# Shaping a nanobody against an anti-sigma factor antagonist

The target is an anti-sigma factor antagonist, a type of bacterial protein that helps regulate transcription. The sequence used here may be a single domain of it.

Target: MDLDLSARDLEGVSVVAVNGEIDVYTAPRLRDRITDLVGSGTYRIVIDLEGVEFLDSTGLGVLVGGLKKVRAHNGSLQLVCTQERLLKIFRITGLAKVFAIHEDVASAVAAA

Starting nanobody: EVQLVESGGGLVQAGGSLRLSCVASGIIISLTVMAWYRQPPGNERDWVATIIGDDIFYADSVKGRFTVSRDNAKNTLYLQMNSLEPEDTATYYCWDFKKDIWGQGTLVTVSS

Predicted starting complex, target first:
Amino acid sequence: MDLDLSARDLEGVSVVAVNGEIDVYTAPRLRDRITDLVGSGTYRIVIDLEGVEFLDSTGLGVLVGGLKKVRAHNGSLQLVCTQERLLKIFRITGLAKVFAIHEDVASAVAAA
Amino acid sequence: EVQLVESGGGLVQAGGSLRLSCVASGIIISLTVMAWYRQPPGNERDWVATIIGDDIFYADSVKGRFTVSRDNAKNTLYLQMNSLEPEDTATYYCWDFKKDIWGQGTLVTVSS
């Protein structure tokens, strides 16, 4: 149950790469990172999910919460994901119609 | 054992209203992602709405007419359907993300 988060700035967009499992034990770390970014004035965020091995309902809630936070500041939260297993989760929850999901970081940054 | 039991379907005139219930056992619905789907006769299941925590997302075709609510004490999810149209005719299902469990469905028929 490890989660590794790394962030970098790309053209004024903060890219948060997530590696490991997002579950009830690790999701607070992602939530806190997003909260800290928004609190410091960063409203254009990309969450790179390509390294994510597991995503549960708590993790989905954190992503939705992050989206709401940036939208309150007229910002955006873009996702990067090509893993079919995760994409199916976004589809069957209807969240694929809520989030913009991109195949690579460059595309997500361009849309942010 | 996890079970979802839908009820409240029936025959209603166009312009009418119905409230559907989904009673859950074996899971706590406030701790998961829940959704409503519908399957029109002879068609695939279509996403209707999703609830994640206190956030609710609707398909465009039902937005403004349908409302999701939850009673945590009764472990019950509701779908209030107003201004019903004949194209709303379908079997309605509730779905739980955590266990990937569907109910047996409740038939709604909207007559003109």

The site is mostly helical. One stretch of the target presents Ser57, Leu60, Gly61, Val64 and Lys68, and another presents Ile89, Ile92, Thr93, Leu95, Lys97 and Val98, with Asp56 and Gly94 in loops. Numbering runs sequentially along each chain and follows no antibody scheme.

Every structure and outcome here comes from computational prediction, with nothing measured in an assay. Each design is built on and compared with the baseline, the best sequence so far, and mutations always refer to the nanobody.

## CDR2 and the helical face

The first design combines Leu31→Tyr in CDR1 with Thr50→Tyr in CDR2, and is predicted to bind far worse. Leu31 only grazes the target's Ser57, whereas Thr50 hydrogen-bonds to the backbone of the target's Thr93. A rigid ring may be unable to reproduce that bond, but the variant has no reliable pose to inspect.

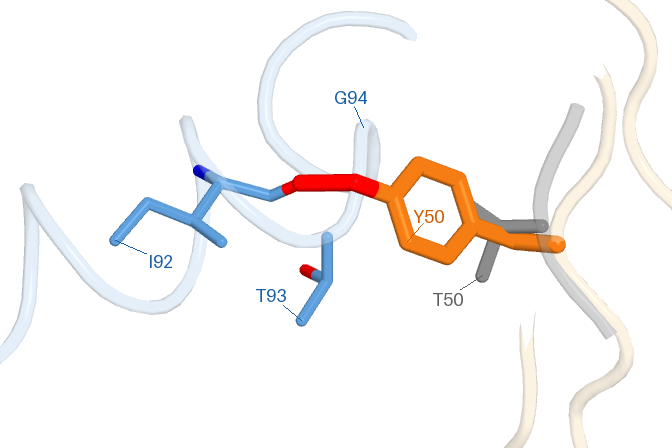
Thr50→Tyr beside the target's Ile92, Thr93 and Gly94, with the old side chain gray, the new one orange and target residues blue. Each close-up shows one of several predicted models, with close polar atoms joined by dashes; some don't hold up in repeat predictions, and the text doesn't count them.

Ile52→Ser with Phe57→Ile, both in CDR2, brings a large predicted loss. In the baseline, Ile52 rests on the target's Leu95, and Phe57 covers its Val64 and Val98. No convincing complex forms with the smaller replacements, plausibly because they leave this hydrophobic patch underfilled.

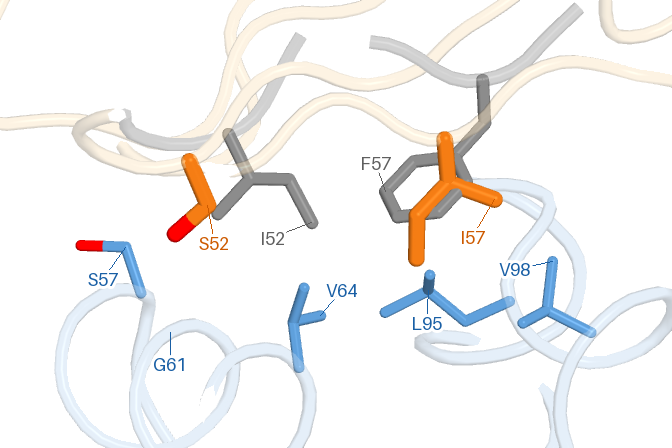
Ile52→Ser and Phe57→Ile near the target's Val64, Leu95 and Val98.

Pairing Thr50→Arg with Asp55→Gly in CDR2 is expected to reduce affinity. Arginine keeps the hydrogen bond to the target's Thr93 backbone and lies against Thr93 and Gly94. Glycine, however, gives up Asp55's salt bridge to the target's Lys68 and most of its packing there and on Val64.

Despite some new contacts nearby, the nanobody's framework also loses ground: Tyr37 drops its hydrogen bond to the target's Ile92 backbone, and Trp47 leaves Gly94 and Lys97.

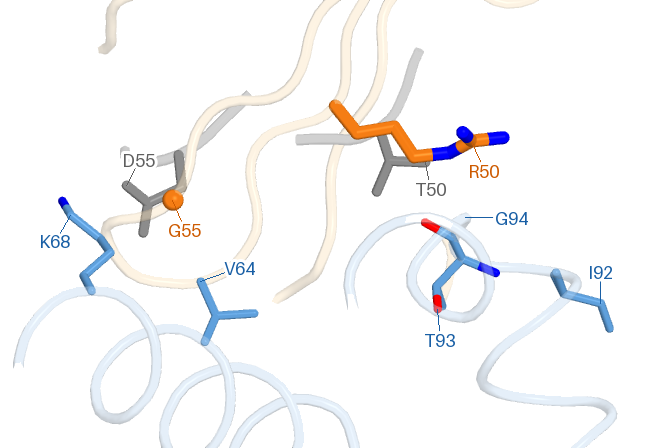
Thr50→Arg and Asp55→Gly with the target's Val64, Lys68, Thr93 and Gly94.

## CDR1, CDR3 and the surface around the target's Ser57

Asp55→Phe in CDR2, together with Phe97→Arg in CDR3, is expected to hurt badly. The baseline's Phe97 spreads across the target's Asp56, Ser57, Leu60, Ile89 and Thr93. The mutations put a charge on that partly hydrophobic surface and remove the partner of the target's Lys68. Either could explain why no dependable pose emerges.

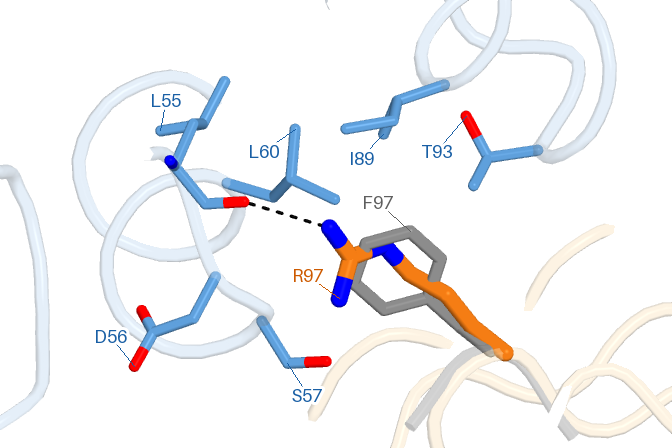
Phe97→Arg among the target's Asp56, Ser57, Leu60, Ile89 and Thr93.

With Thr32→Phe and Val33→Glu in CDR1, the nanobody is predicted to bind much more weakly. Thr32 has no lasting target contact, while Val33 sits against the target's Ser57. The variant's placement is uncertain, though burying a carboxylate in place of a small neutral side chain could be costly.

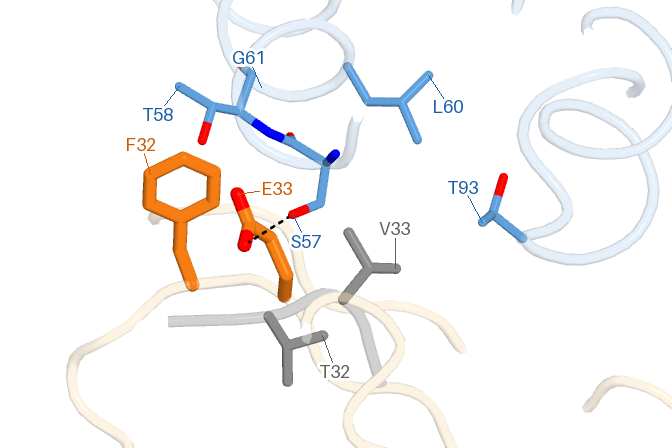
Thr32→Phe and Val33→Glu near the target's Ser57, Leu60 and Thr93.

Val33→Thr in CDR1 plus Asp100→Ser in CDR3 is predicted to bind better. Threonine keeps valine's branched shape but swaps a methyl for a hydroxyl, and simple packing on the target's Ser57 becomes hydrogen bonding through both side chain and backbone. Elsewhere, Trp47 reaches the target's Thr93 as Phe97 leaves it, and Ile52 picks up Leu60.

Position 100 makes no lasting contact before or after. The new hydrogen bonding is therefore an attractive explanation, although removing the charge may also contribute. Both mutations enter the baseline.

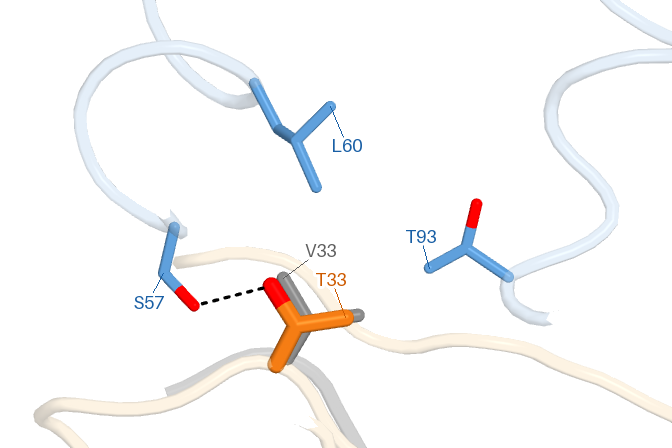
Val33→Thr beside the target's Ser57, Leu60 and Thr93.

## Contacts around the target's Leu60 and Ile89

Next come Thr50→Leu and Ile52→Val in CDR2, for a steep predicted loss. Leucine has no hydroxyl to offer the target's Thr93 backbone, and valine has less reach than the isoleucine that now touches the target's Leu60 and Leu95. The variant finds no trustworthy pose, so neither mutation can be singled out.

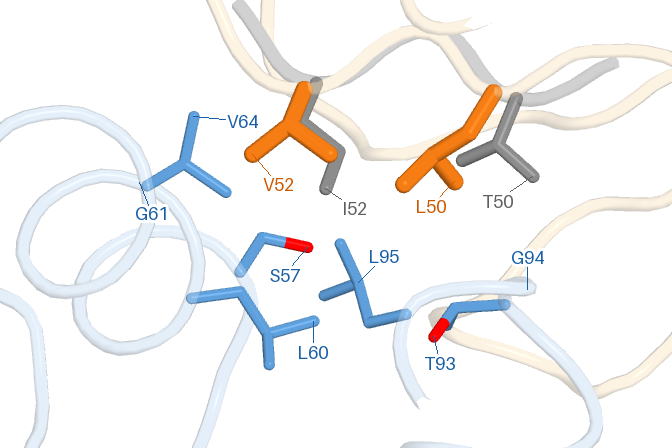
Thr50→Leu and Ile52→Val near the target's Leu60, Thr93 and Leu95.

The design carrying Thr33→Ile in CDR1 and Phe97→Ser in CDR3 is predicted to bind worse. Ile33 packs against the target's Ser57, Leu60 and Thr93 but forfeits the hydrogen bonding. Ser97 merely brushes Ser57, where phenylalanine covered Asp56, Ser57 and Ile89.

Meanwhile, Ile52 trades the target's Leu95 for Gly61 and Val64, and Trp47 loses Thr93. The added packing apparently cannot offset these losses.

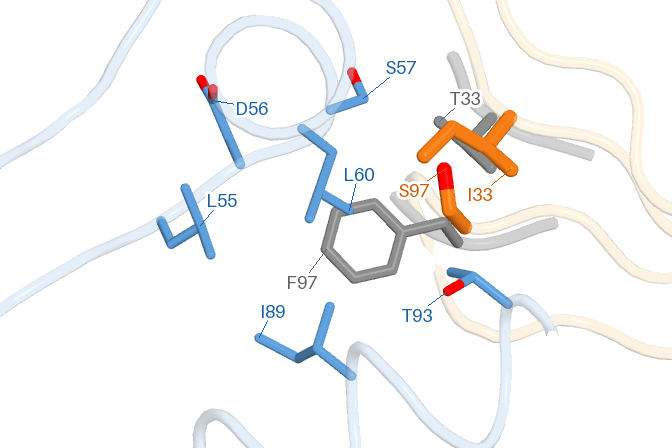
Thr33→Ile and Phe97→Ser with the target's Asp56, Ser57, Leu60, Ile89 and Thr93.

Phe97→Leu and Lys99→Phe, both in CDR3, are expected to enhance affinity. Leucine keeps the hydrophobic contact with the target's Ile89 and lets go of Asp56 and Ser57. Position 99 has no stable contact as either lysine or phenylalanine.

The contacts do not explain this predicted gain, and neither mutation is tested alone. They do suggest that position 97 can manage without a ring if it still reaches the target's Ile89. The baseline now includes both mutations.

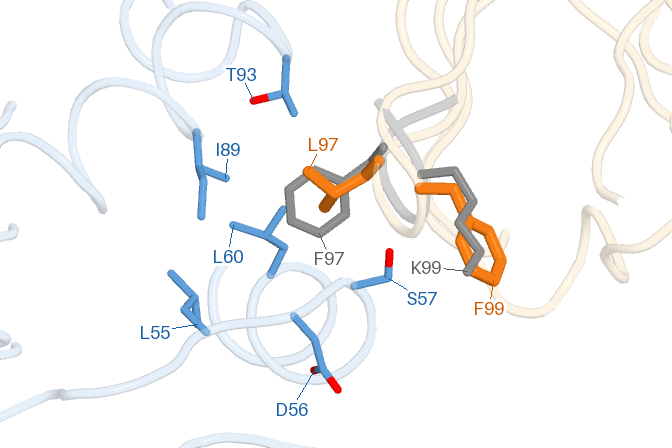
Phe97→Leu and Lys99→Phe, shown with the target's Asp56, Ser57 and Ile89.

## From the target's Leu95 to its Lys68

Combining Phe57→Trp in CDR2 with Trp95→Ile in CDR3 is expected to hurt. The new Trp57 keeps phenylalanine's contacts with the target's Val64, Leu95 and Val98, and adds packing and a hydrogen bond to the backbone at Thr93. But Ile95 loses the hold that tryptophan had on the target's Ile92 and Thr93.

The whole pose shifts. Some contacts appear, while Thr33 stops hydrogen-bonding to the target's Ser57 and Tyr37 stops packing on Ile92. A local improvement can evidently accompany a poorer modelled fit overall.

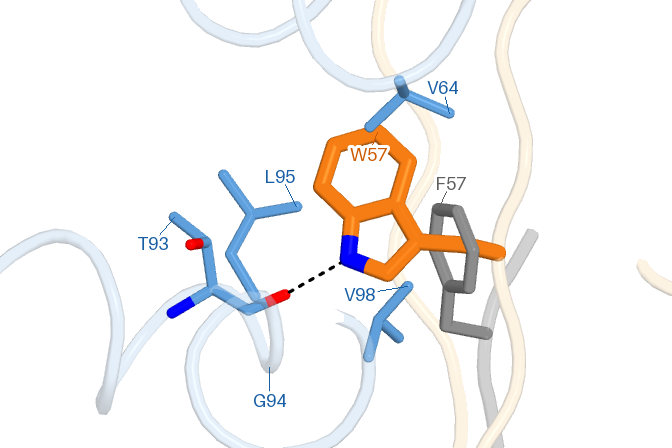
Phe57→Trp against the target's Val64, Thr93, Leu95 and Val98.

Ile52→Asn and Asp55→Ile in CDR2 give a design predicted to bind more weakly. Asparagine finds a hydrogen bond to the target's Ser57 backbone, but abandons Leu60 and Leu95. Isoleucine at 55 still packs on the target's Val64 and Lys68, without the salt bridge.

Thr33 and Leu97 also gain contact with the target's Thr93, which Trp47 loses. The pair seems to put polar and hydrophobic chemistry where each is less useful.

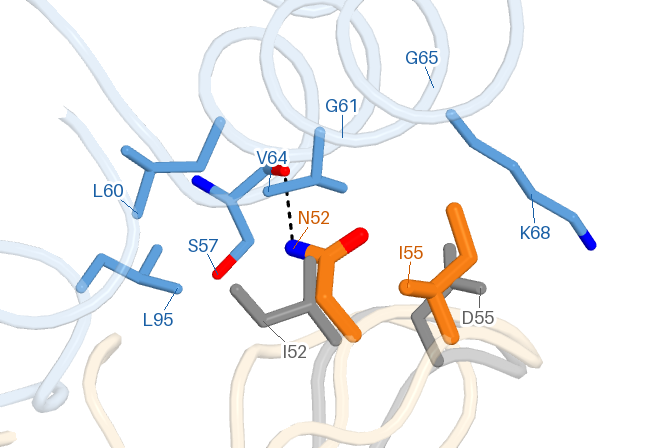
Ile52→Asn and Asp55→Ile with the target's Ser57, Leu60, Val64, Lys68 and Leu95.

For Asp55→Gly with Phe57→Met, again in CDR2, the predicted loss is large. Glycine is left with a faint touch on the target's Lys68, having lost the salt bridge and Val64. Methionine reaches the same target residues as phenylalanine: Val64, Leu95 and Val98. A flexible chain may cover them less well than a flat ring, but that cannot be separated from the change at 55.

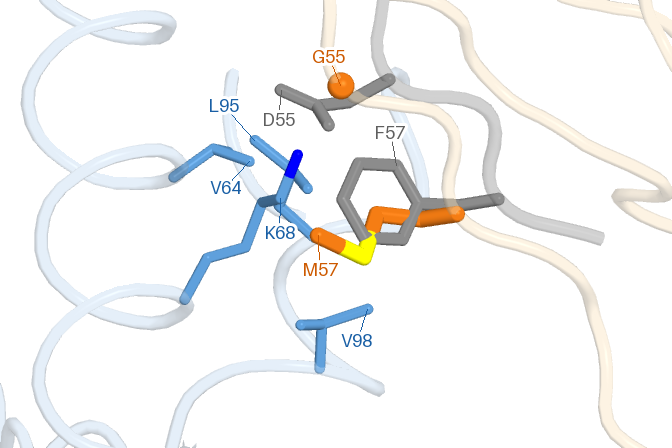
Asp55→Gly and Phe57→Met beside the target's Val64, Lys68, Leu95 and Val98.

## CDR1 and CDR2 together

Leu31→Met in CDR1 alongside Thr50→Pro in CDR2 is expected to reduce affinity sharply. Leu31 is still only lightly in contact with the target's Ser57, while Thr50 both bonds to and packs on Thr93. Proline cannot donate a hydrogen bond and may distort the local backbone. No credible pose results.

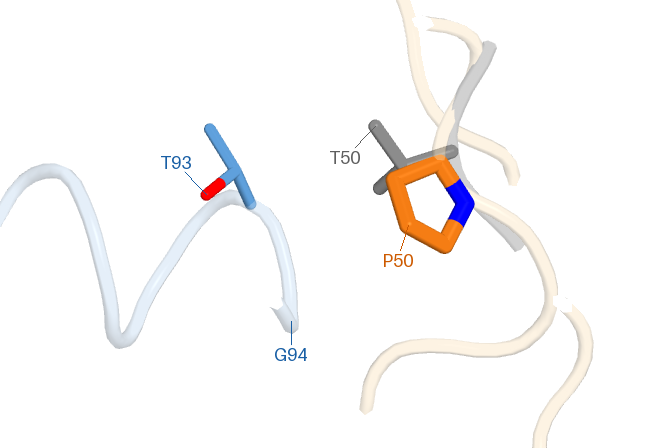
Thr50→Pro next to the target's Thr93 and Gly94.

A design with Thr32→Arg in CDR1 and Asp55→Trp in CDR2 is predicted to bind worse. Arginine loses the slight touch that Thr32 now makes on the target's Ser57. Tryptophan covers the target's Val64, Gly65 and Lys68, a wider area than aspartate did, but cannot pair with the lysine's charge. As with isoleucine here, packing seems a poor substitute for the salt bridge.

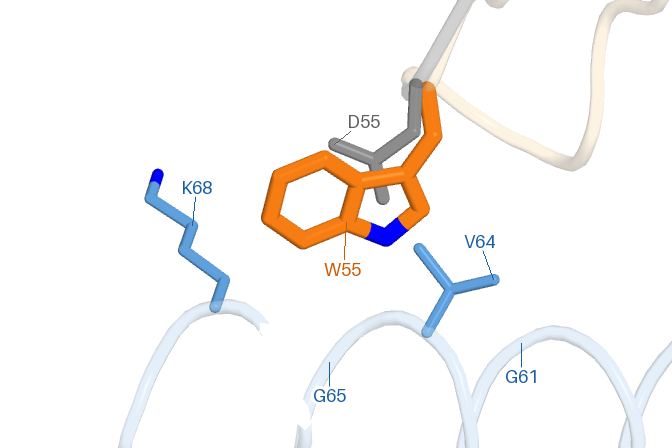
Asp55→Trp along the target's Gly61, Val64, Gly65 and Lys68.

Thr32→Val in CDR1 and Ile52→Asp in CDR2 together produce a large predicted loss. The first alters a marginal contact with the target's Ser57. The second places a charge where isoleucine meets the target's Leu60 and Leu95, which looks the likelier problem, though there is no reliable pose to confirm it.

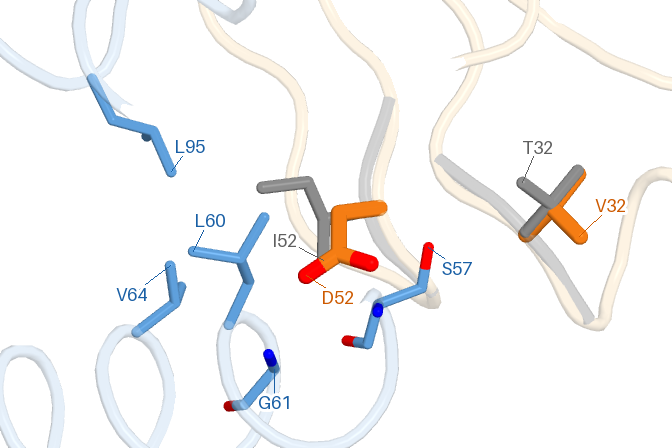
Thr32→Val and Ile52→Asp, laid onto the baseline's pose, near the target's Ser57, Leu60 and Leu95.

Introducing Leu31→Asp in CDR1 with Thr50→Ile in CDR2 is expected to hurt severely. Aspartate adds a charge at the fringe near the target's Ser57. Isoleucine keeps threonine's branching but lacks its hydroxyl, and the complex no longer settles into a clear arrangement. The bond to the target's Thr93 backbone may matter: among the replacements at 50, only arginine keeps both that bond and a defined pose.

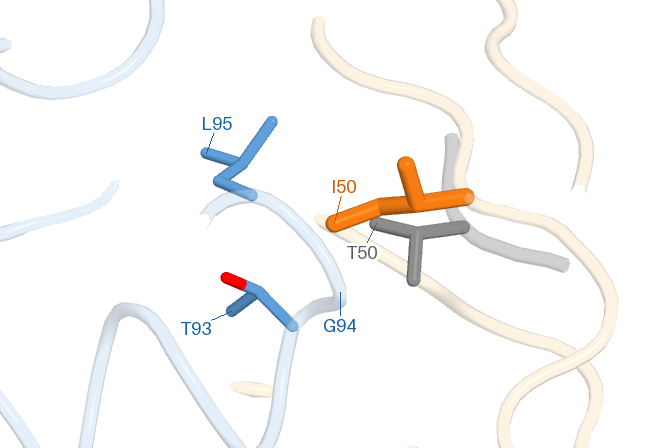
Thr50→Ile beside the target's Thr93, Gly94 and Leu95.

Thr32→Asn with Thr33→Phe, both in CDR1, is predicted to bind far more weakly. Thr32 contributes little direct contact, but Thr33 hydrogen-bonds to the target's Ser57. Phenylalanine removes that hydroxyl and may crowd the site, consistent with the lack of a convincing pose.

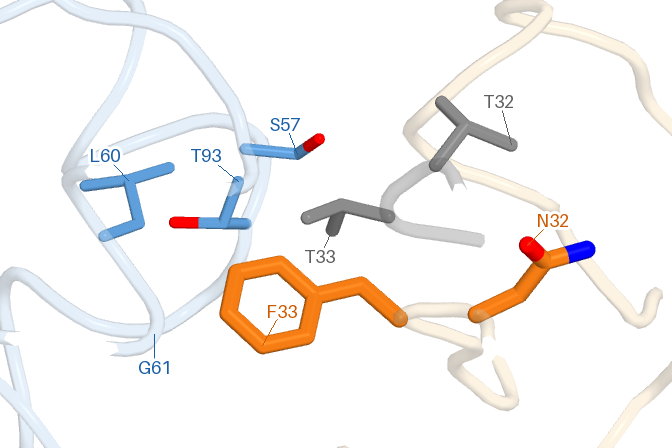
Thr32→Asn and Thr33→Phe near the target's Ser57, Leu60, Gly61 and Thr93.

## The resulting complex

The best design carries Val33→Thr, Phe97→Leu, Lys99→Phe and Asp100→Ser. It is predicted to bind far better than the starting nanobody, with moderate confidence in the modelled interface.

Final nanobody: EVQLVESGGGLVQAGGSLRLSCVASGIIISLTTMAWYRQPPGNERDWVATIIGDDIFYADSVKGRFTVSRDNAKNTLYLQMNSLEPEDTATYYCWDLKFSIWGQGTLVTVSS

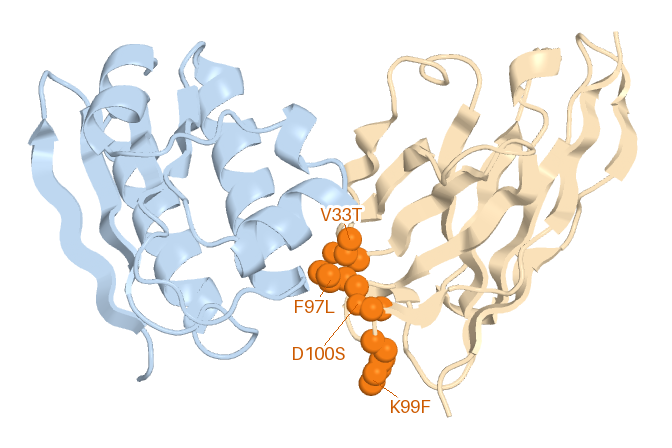
The whole final complex, with the target pale blue, the nanobody pale orange and side chains that differ from the start as orange spheres.

## What this target wants

The predictions favor hydrophobic packing held in place by well-positioned polar groups. Because the mutations come in pairs, each preference is an inference.

On the polar side, they favor threonine at nanobody position 33 for the target's Ser57, threonine at 50 for the Thr93 backbone, and aspartate at 55 for Lys68. On the hydrophobic side, they favor Ile52 against the target's Leu60 and Leu95, Phe57 over Val64, Leu95 and Val98, Trp95 on Ile92 and Thr93, and Leu97 on Ile89.

The nanobody's framework takes part too, with Tyr37 on the target's Ile92 and Trp47 across Thr93, Gly94 and Lys97. Phe99 and Ser100 accompany the predicted gains but have no clear contact role.

The predictions argue against bulk or charge at 33, losing the hydroxyl at 50, smaller or polar residues at 52, and removing the negative charge at 55. They also discourage shrinking the aromatics at 57 and 95 or making 97 polar. Above all, they favor keeping these interactions together, since designs that gain a new contact while giving up an established anchor repeatedly lose predicted affinity.